The target is a bacterial CBS domain-containing protein. Its site combines a helix face, an exposed strand and the neighbouring loops, and the starting design is a 91-residue minibinder.

Target sequence: MSMKDTVKMALRKEPPAIGLDDSVEAAIEMLVAGCSTALVVMRGRELVGIVTASDLLHSLNRGDKPGTVTVAEVMSPCELITAKGTKSPCVQLDEDESVADALRIMEEAGTNHMLVSGAGGAVKGIAMMIDLLGQAVA

Starting binder sequence: MKVEKKKVLSKRMPDGKRVIVVLALEPADDGDSNTYTVESIKVFVSGNAASSVEEVIEAVEELVGVKVKVKDINPDGSIDVEPEEPLEVRN

This is the structural model for those sequences.
């Protein structure tokens, strides 16, 4: 793994997005069409969470009907309100974080996806474990 | 069976390093499905250069909103901390 490799080098240009009120079926179709394992979840123009292939799989295995259950019902909301009453940022990594450190954090947290900021703090994309692994061996 | 939920938070410290915090969450015992108790907190600092433990703890306290104390410093450089009082968050 190159010491210079950063998360930015492995980000897809346009993170795939879906709305809160879209169905689980629509989310699965978007993951398949985009060859991705996660979507950013939007309420209008506001990012409110992430939905992963694992979230969708769990929905199916519990017997949900994918045409009627919504992304809102299965997603991981990014907002966390702390004991002090402040909202944590949705962004988990900066784009300049090393690939090695991002992979270590993914393993510890048991997640294959993390939201990434660019300059100025806005969400730039989703770091996907498979893309980071590809960068690590490049 | 309860499934442990984990959440990653982070913030940049004044020295430019990033503190990254992995929270292990359990659903709270009340009927509110959006409330969790924090079972454990594991802390990473980006890069290989260590900030002082005191600086890291201050950043963690700012991020989670409560006082914490060091439970262990691990061989890989991560720090296990625990809140000084029971801690709940909403997600």
């Amino acid at each position: 793994m190159s010491m210079k490799d950063t998360v930015k080098m492995a980000l897809r240009k346009e993170p795939p997005a879906i709305g809160l009120d879209d169905s689980v079926e629509a989310a699965i179709e978007m993951l398949v069409a985009g060859c991705s394992t996660a979507l950013v979840v939007m309420r209008g123009r506001e990012l409110v969470g992430i939905v992963t292939a694992s979230d969708l799989l769990h929905s199916l295995n519990r017997g949900d009907k994918p045409g009627t259950v919504t992304v809102a019902e299965v997603m991981s909301p990014c907002e966390l309100i702390t004991a002090k009453g402040t909202k944590s940022p949705c962004v988990q990594l900066d784009e300049d974080e090393s690939v090695a450190d991002a992979l270590r954090i993914m393993e510890e947290a048991g997640t294959n996806h993390m939201l990434v900021s660019g300059a100025g703090g806005a969400v730039k994309g989703i770091a996907m474990m498979i893309d980071l692994l590809g960068q690590a061996v490049a | 069976m309860k499934v442990e939920k984990k959440k990653v938070l982070s913030k940049r410290m004044p020295d430019g390093k990033r503190v990254i915090v992995v929270l292990a969450l359990e659903p709270a015992d009340d009927g509110d499905s959006n409330t969790y108790t924090v079972e454990s907190i594991k802390v990473f600092v980006s890069g290989n250069a260590a900030s002082s433990v005191e600086e890291v703890i201050e950043a963690v306290e700012e991020l989670v909103g409560v006082k914490v104390k060091v439970k262990d410093i691990n061989p890989d450089g991560s720090i296990d901390v625990e809140p000084e009082e029971p801690l709940e968050v909403r997600n």

The binder's first three strands lie against target Q92, D94 and the helix bearing R104, I105, E108 and A109, while its C-terminal end runs along target P77 to T82. All structures and effects on binding described here are computed, and experiments would be needed to confirm them. Mutations always refer to the binder. Each variant is compared with the template, the best design up to that point, which is initially the starting design.

K7N+R12K is expected to reduce affinity. On strand 1, N7 keeps the hydrogen bond to the backbone of target P77 but lacks the lysine's packing on target L80, and K12 loses the arginine's salt bridge with target D94. The pose also shifts, and either loss could contribute.

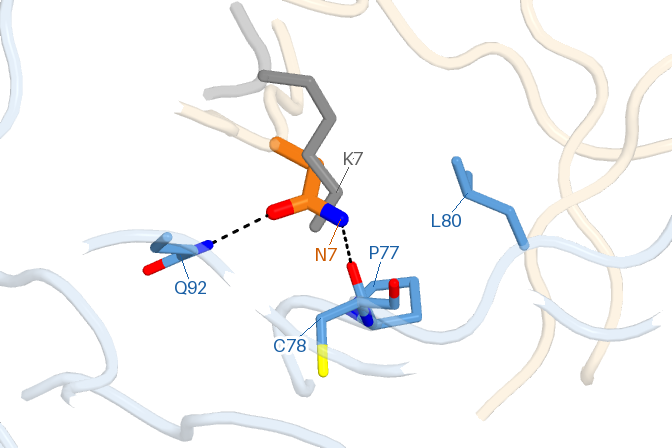
K7N near target P77, C78, L80 and Q92, with the old side chain in gray, the new one in orange and target residues in blue. In every panel, a dashed line is a polar contact in that particular model; the text goes by what most predictions agree on, which may be fewer bonds.

With G47Y+N91V, predicted binding is essentially unchanged, and the template stays. In a binder loop, Y47 gains packing and a backbone-directed hydrogen bond at target D96. At the C terminus, V91 trades hydrogen bonds to the backbone of target P77 and E79 for packing on target L80. The gains and losses may offset each other.

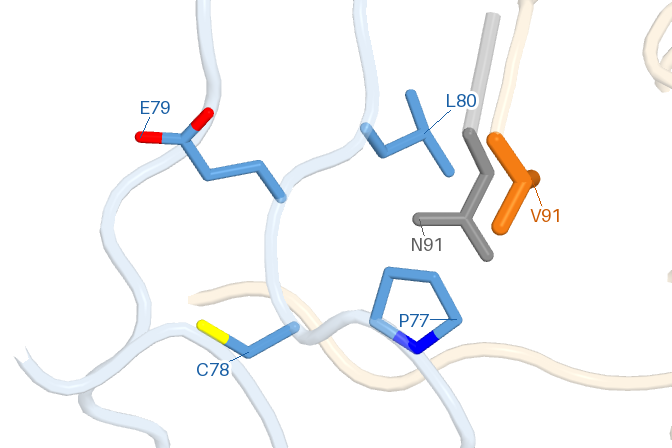
N91V beside target P77, C78, E79 and L80.

The modelled interface deteriorates with S10H+V64N. H10 still bonds to the backbone of target Q92 but packs on target I105 instead, while helix position 64 remains marginal. The binder shifts, making new contacts through V3, K5 and K6 but losing the hydrogen bonds from K6 and K7 to the backbone of target E108 and P77.

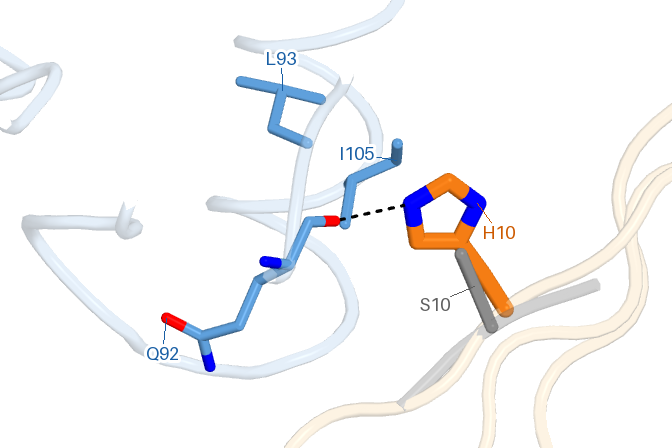
S10H near target Q92, L93 and I105, with the old binder superimposed on the new pose.

F44L+E88N+V89F is expected to be a weaker binder. On strand 3, the smaller L44 retains target E108 but no longer reaches R104, and binder K6 and K42 also lose contacts with E108. On strand 6, N88 gains a backbone hydrogen bond with target A83, and F89 touches the same residues as valine. Looser contact with the target helix is a plausible cause.

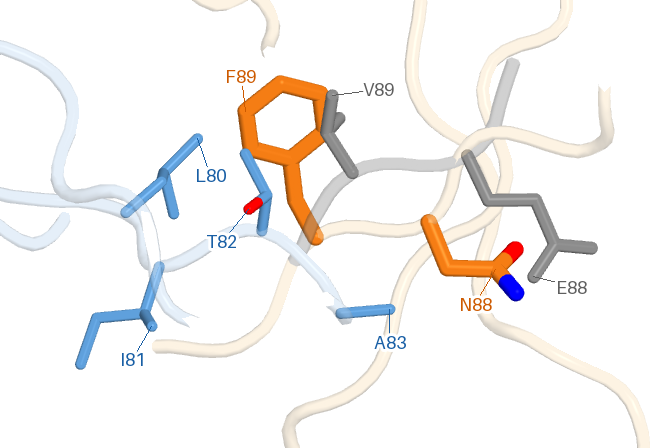
V89F and E88N alongside target L80, I81, T82 and A83.

I20Y is expected to enhance affinity and becomes the template. The isoleucine on strand 2 packs only on target I105, whereas tyrosine also reaches target L93 and E97 and hydrogen-bonds to E97. As the sole mutation, it accounts for the gain, probably because the ring covers nonpolar surface while the hydroxyl meets an acidic partner.

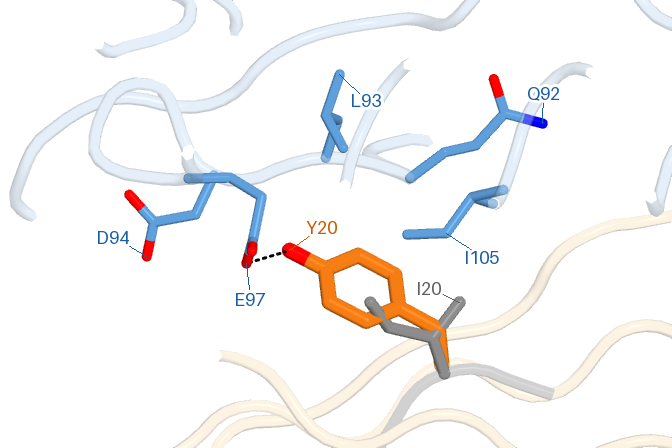
I20Y among target Q92, L93, D94, E97 and I105.

K6R+F44Y leaves predicted binding about the same and is not adopted. R6 keeps its contacts with target A109 and the E108 backbone but loses the salt bridge to E108. Y44 adds a hydrogen bond to that glutamate and packs on target I105 in place of R104. One polar interaction seems to replace another.

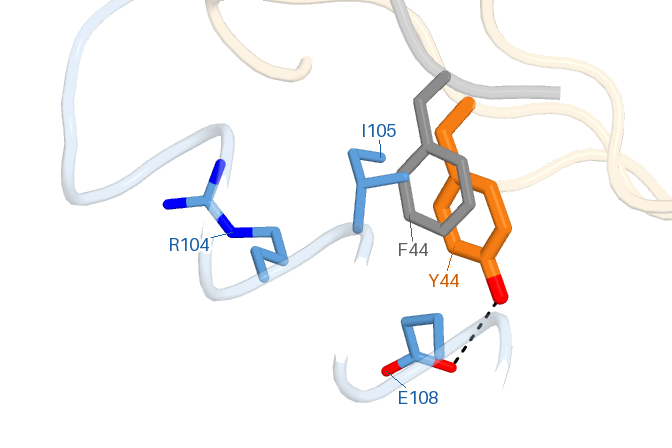
F44Y against target R104, I105 and E108.

K7R+A50G+V64L likewise has no clear effect on predicted binding, so the template is retained. R7 preserves the lysine's contacts and adds a hydrogen bond to the backbone of target C78, suggesting that either long, basic side chain suits this loop. Binder position 50 makes no steady contact, and L64 only grazes target T82.

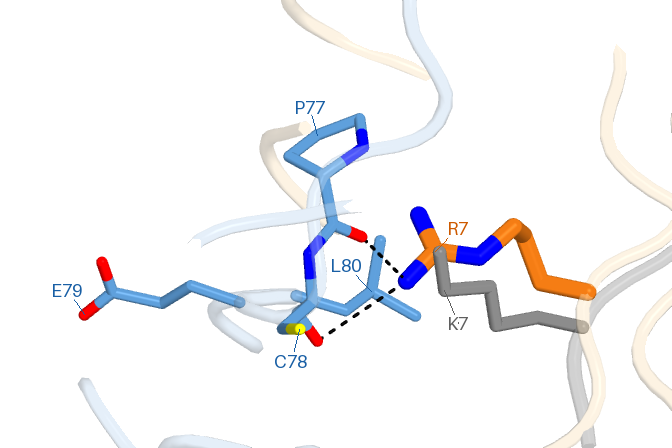
K7R next to target P77, C78, E79 and L80.

Predicted binding is reduced by K7Y+L25K+N91I. Y7 and I91 both pack on target P77, but the hydrogen bonds from these positions to the target's P77 and E79 backbone disappear. K25, on strand 2, loses a faint contact with target L80. Packing appears not to compensate when both polar links to the loop go together.

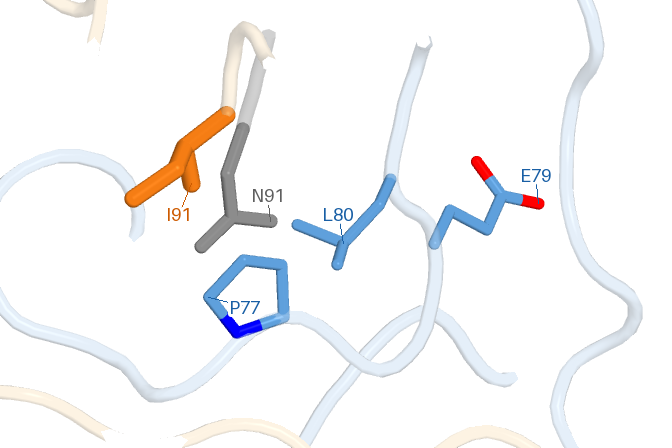
N91I near target P77, E79 and L80.

K6Q+V89I+N91D is expected to reduce affinity sharply. Neutral Q6 loses the salt bridge and hydrogen bond to target E108, bonding to the target G110 backbone instead. D91 loses the asparagine's hydrogen bonds, consistent with a carboxylate being unable to donate to backbone carbonyls. I89 still packs on target L80, making the two polar changes the likelier causes.

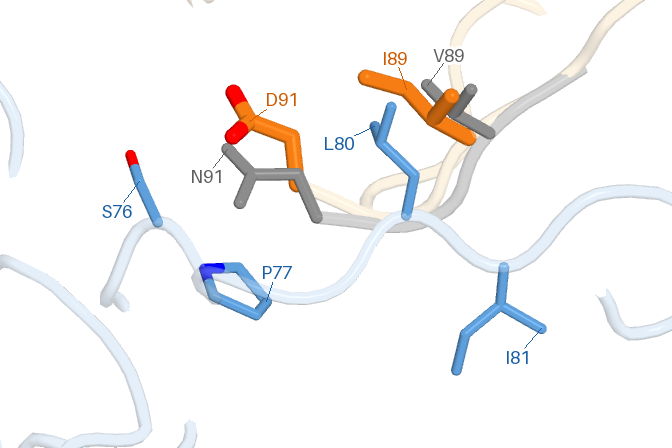
N91D and V89I near target S76, P77, L80 and I81, with the old binder superimposed on the new pose.

The modelled interface improves with V8I+S10D+E62I, and all three mutations are carried forward. On strand 1, I8 keeps target M114 and exchanges I105 for V91 and A109. D10 retains the bond to the target Q92 backbone and also packs on target V91. Helix position 62 has no steady contact either way. Binder Y20 gains a bond to the target D94 backbone, although R18 loses its salt bridge there. Better coverage of target V91 may explain the gain.

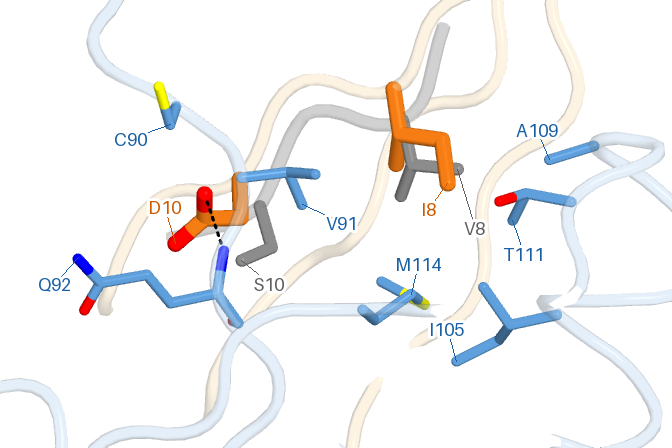
V8I and S10D among target C90, V91, Q92, I105, A109, T111 and M114.

D10W+N91T is expected to bind more weakly. W10 spreads over target V91, Q92 and D94 but loses the hydrogen bond to the Q92 backbone, and binder I8 comes off target V91. T91 packs on target P77 without the asparagine's hydrogen bonds. Both positions thus give up polar contacts, and their effects cannot be separated.

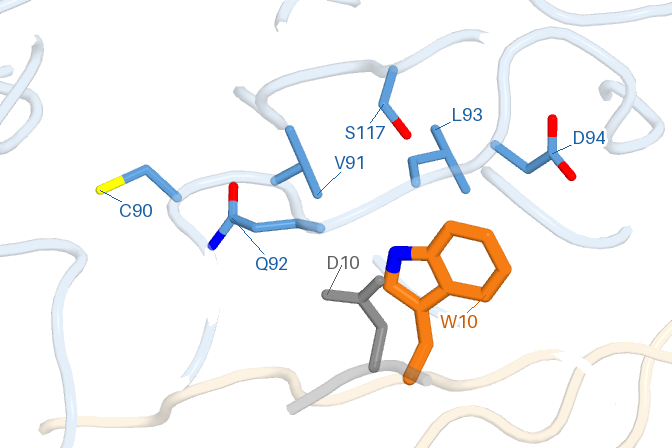
D10W beside target C90, V91, Q92, L93, D94 and S117.

D10H alone also reduces predicted binding. Histidine packs on target V91 and Q92 but lacks the aspartate's hydrogen bond, and binder I8, L9 and F44 lose packing on target V91, L80 and I105, respectively. As with tryptophan, the ring appears to disturb the fit of the surrounding residues.

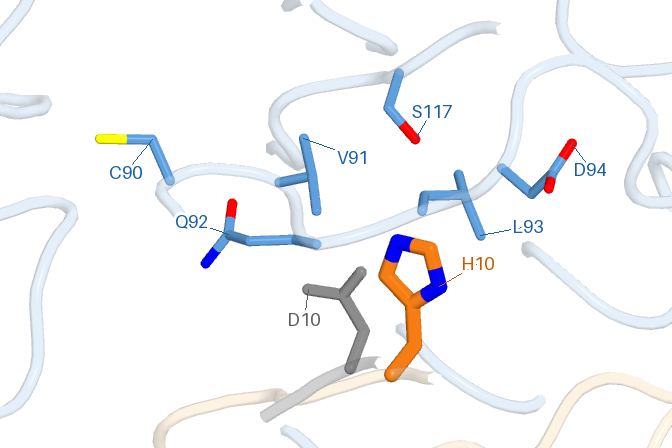
D10H beside target C90, V91, Q92, L93, D94 and S117.

Predicted binding is improved by M1G+I62E, which becomes the template. The restored glutamate makes a hydrogen bond through its backbone to target K84, and binder V89 gains packing on target L80. Position 1 has no steady contact as either residue. An acidic side chain may suit the nearby lysine, but the contacts explain the gain only in part.

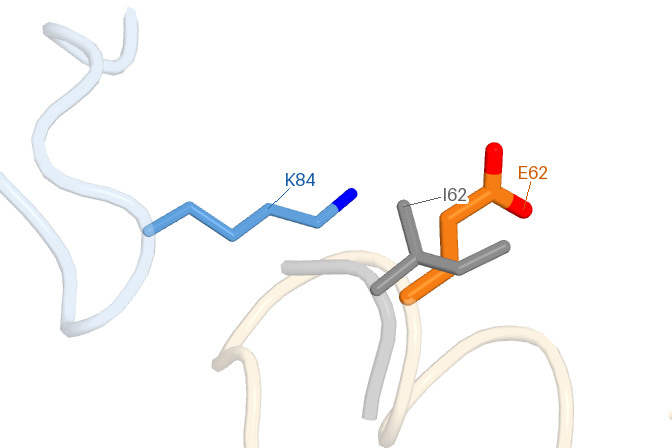
I62E near target K84.

E62D+V64A+R90K is expected to leave affinity much as it is, and is set aside. D62 keeps the backbone bond to target K84 and adds a salt bridge, while A64 remains peripheral. K90 pairs with target I81 and packs on it just as arginine does, as might be expected where the hydrogen bond joins two backbones.

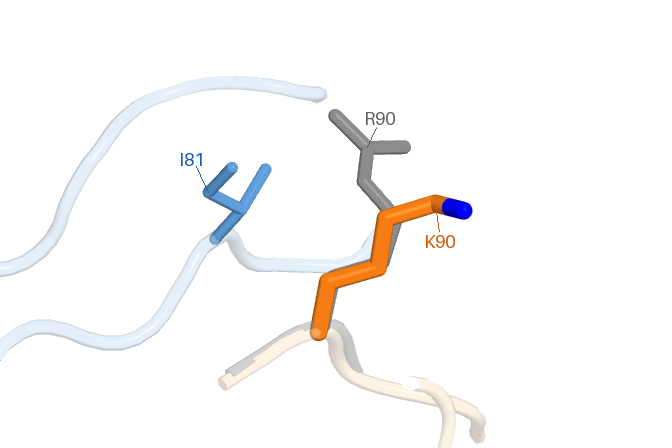
R90K alongside target I81.

The modelled interface deteriorates severely with K7L+L23N+S46Y. No reliable binding arrangement is predicted, so the new contacts cannot be assessed. Leucine cannot supply the lysine's side-chain hydrogen bond to target P77, and N23 puts a polar group on strand 2 near target L80. Loop position 46 previously only brushed target E97. The responsible mutation is unknown.

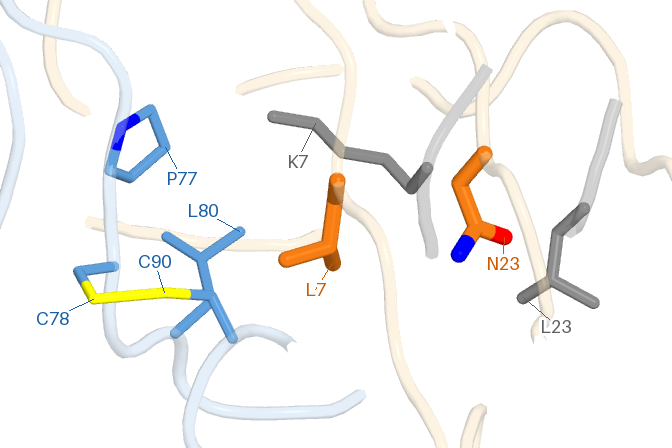
K7L and L23N near target P77, C78, L80 and C90.

I8V+R18D is expected to reduce affinity. The shorter V8 loses packing on target V91 and M114 and scarcely reaches A109. On strand 2, D18 loses the arginine's bond to the target Q92 backbone and places negative charge near target D94 and E97. Binder D10 also loses its contacts. Poorer packing and charge repulsion are both plausible contributors.

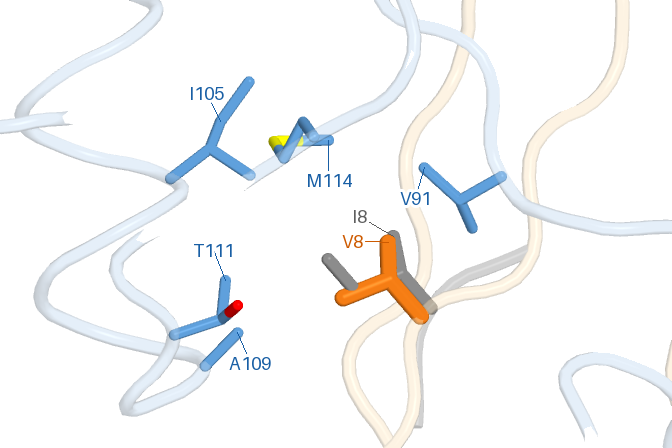
I8V among target V91, I105, A109, T111 and M114.

With G1M+D10S+K11Q, predicted binding is greatly reduced. Binder positions 1 and 11 have no steady target contact before or after. S10 keeps the bond to the target Q92 backbone, but both it and I8 lose target V91, and binder R18 and Y20 lose bonds to the target backbone. Aspartate may help organise these neighbours, though its role is not isolated here.

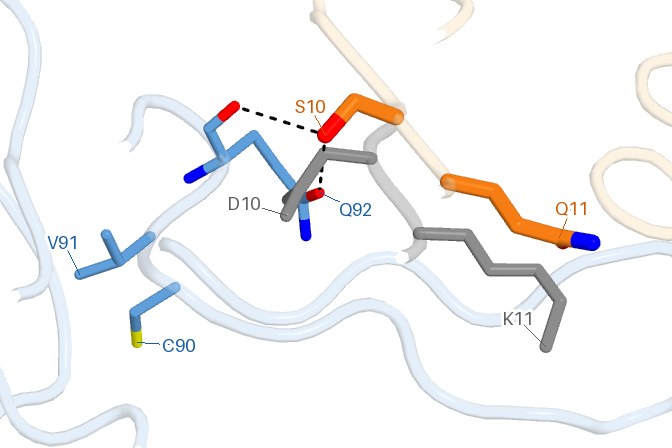
D10S and K11Q near target C90, V91 and Q92.

I8M+D10P+Y20L is expected to be a much weaker binder. M8 moves from target V91 and A109 toward Q92 and T111, and P10 packs on the target strand without a hydrogen bond. L20 retains only target I105, giving up the tyrosine's wider packing and polar contacts. Binder K6 also loses its hold on target E108, so the disruption extends beyond the mutated sites.

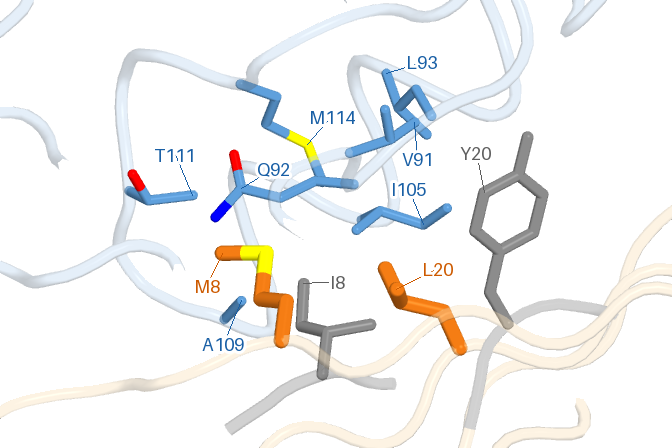
I8M and Y20L among target V91, Q92, L93, I105, A109, T111 and M114.

L9A+V64L is expected to enhance affinity and is adopted. On strand 1, A9 still packs on target L80 despite its size, while L64 lightly touches target L80, T82 and T86. Binder K7 gains a bond to the target E79 backbone as N91 loses one, and R18 gains contacts with target D94 and S117. V64L appeared earlier in a neutral variant, so the smaller residue at 9 may let the binder settle, or the two may act together.

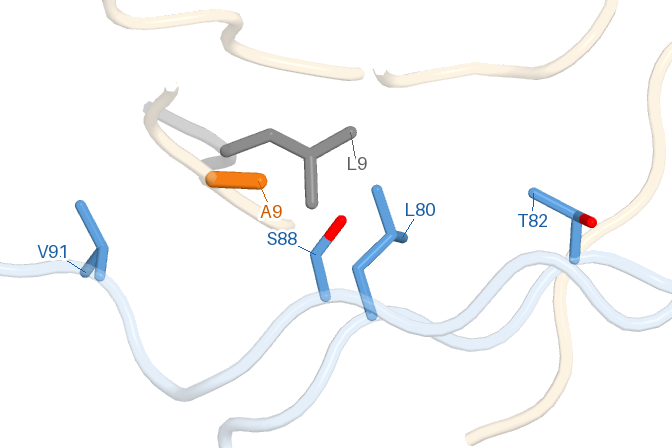
L9A near target L80, T82, S88 and V91.

This variant is the best design overall, differing from the start by M1G+V8I+L9A+S10D+I20Y+V64L. Its interface is modelled with confidence, and its predicted binding is far better than that of the starting design.

Final binder sequence: GKVEKKKIADKRMPDGKRVYVVLALEPADDGDSNTYTVESIKVFVSGNAASSVEEVIEAVEELLGVKVKVKDINPDGSIDVEPEEPLEVRN

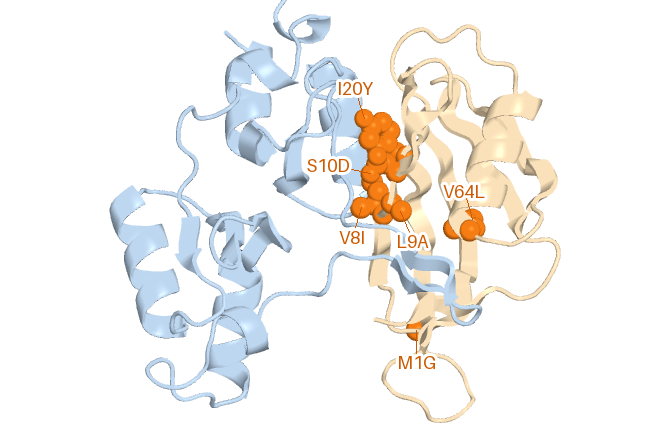
The final complex, with the target in pale blue, the binder in pale orange and side chains that differ from the start as orange spheres.

The predictions favor a binder that covers the target's nonpolar patches while bonding to its exposed backbone and acidic residues. The clearest preferences, each supported by a single mutation, are tyrosine over isoleucine at binder position 20, reaching target L93, E97 and I105, and aspartate over histidine at 10, against target V91 and Q92. Evidence from combined mutations favors isoleucine at 8, an aromatic residue at 44 against the target helix, and alanine at 9 with leucine at 64 near target L80. Long basic side chains suit binder positions 6, 7, 12 and 18, facing target E108, the P77 loop and the D94 region. An acidic residue at 62 fits near target K84, and strand 6 pairs with the backbone of target I81 and A83.

The predictions disfavor rings or proline at binder position 10, negative charge at 18, and uncharged replacements at 6 or 7. Valine at 91 is tolerated in one combination, but variants carrying isoleucine, threonine or aspartate there are all predicted to bind more weakly, leaving asparagine the more conservative choice.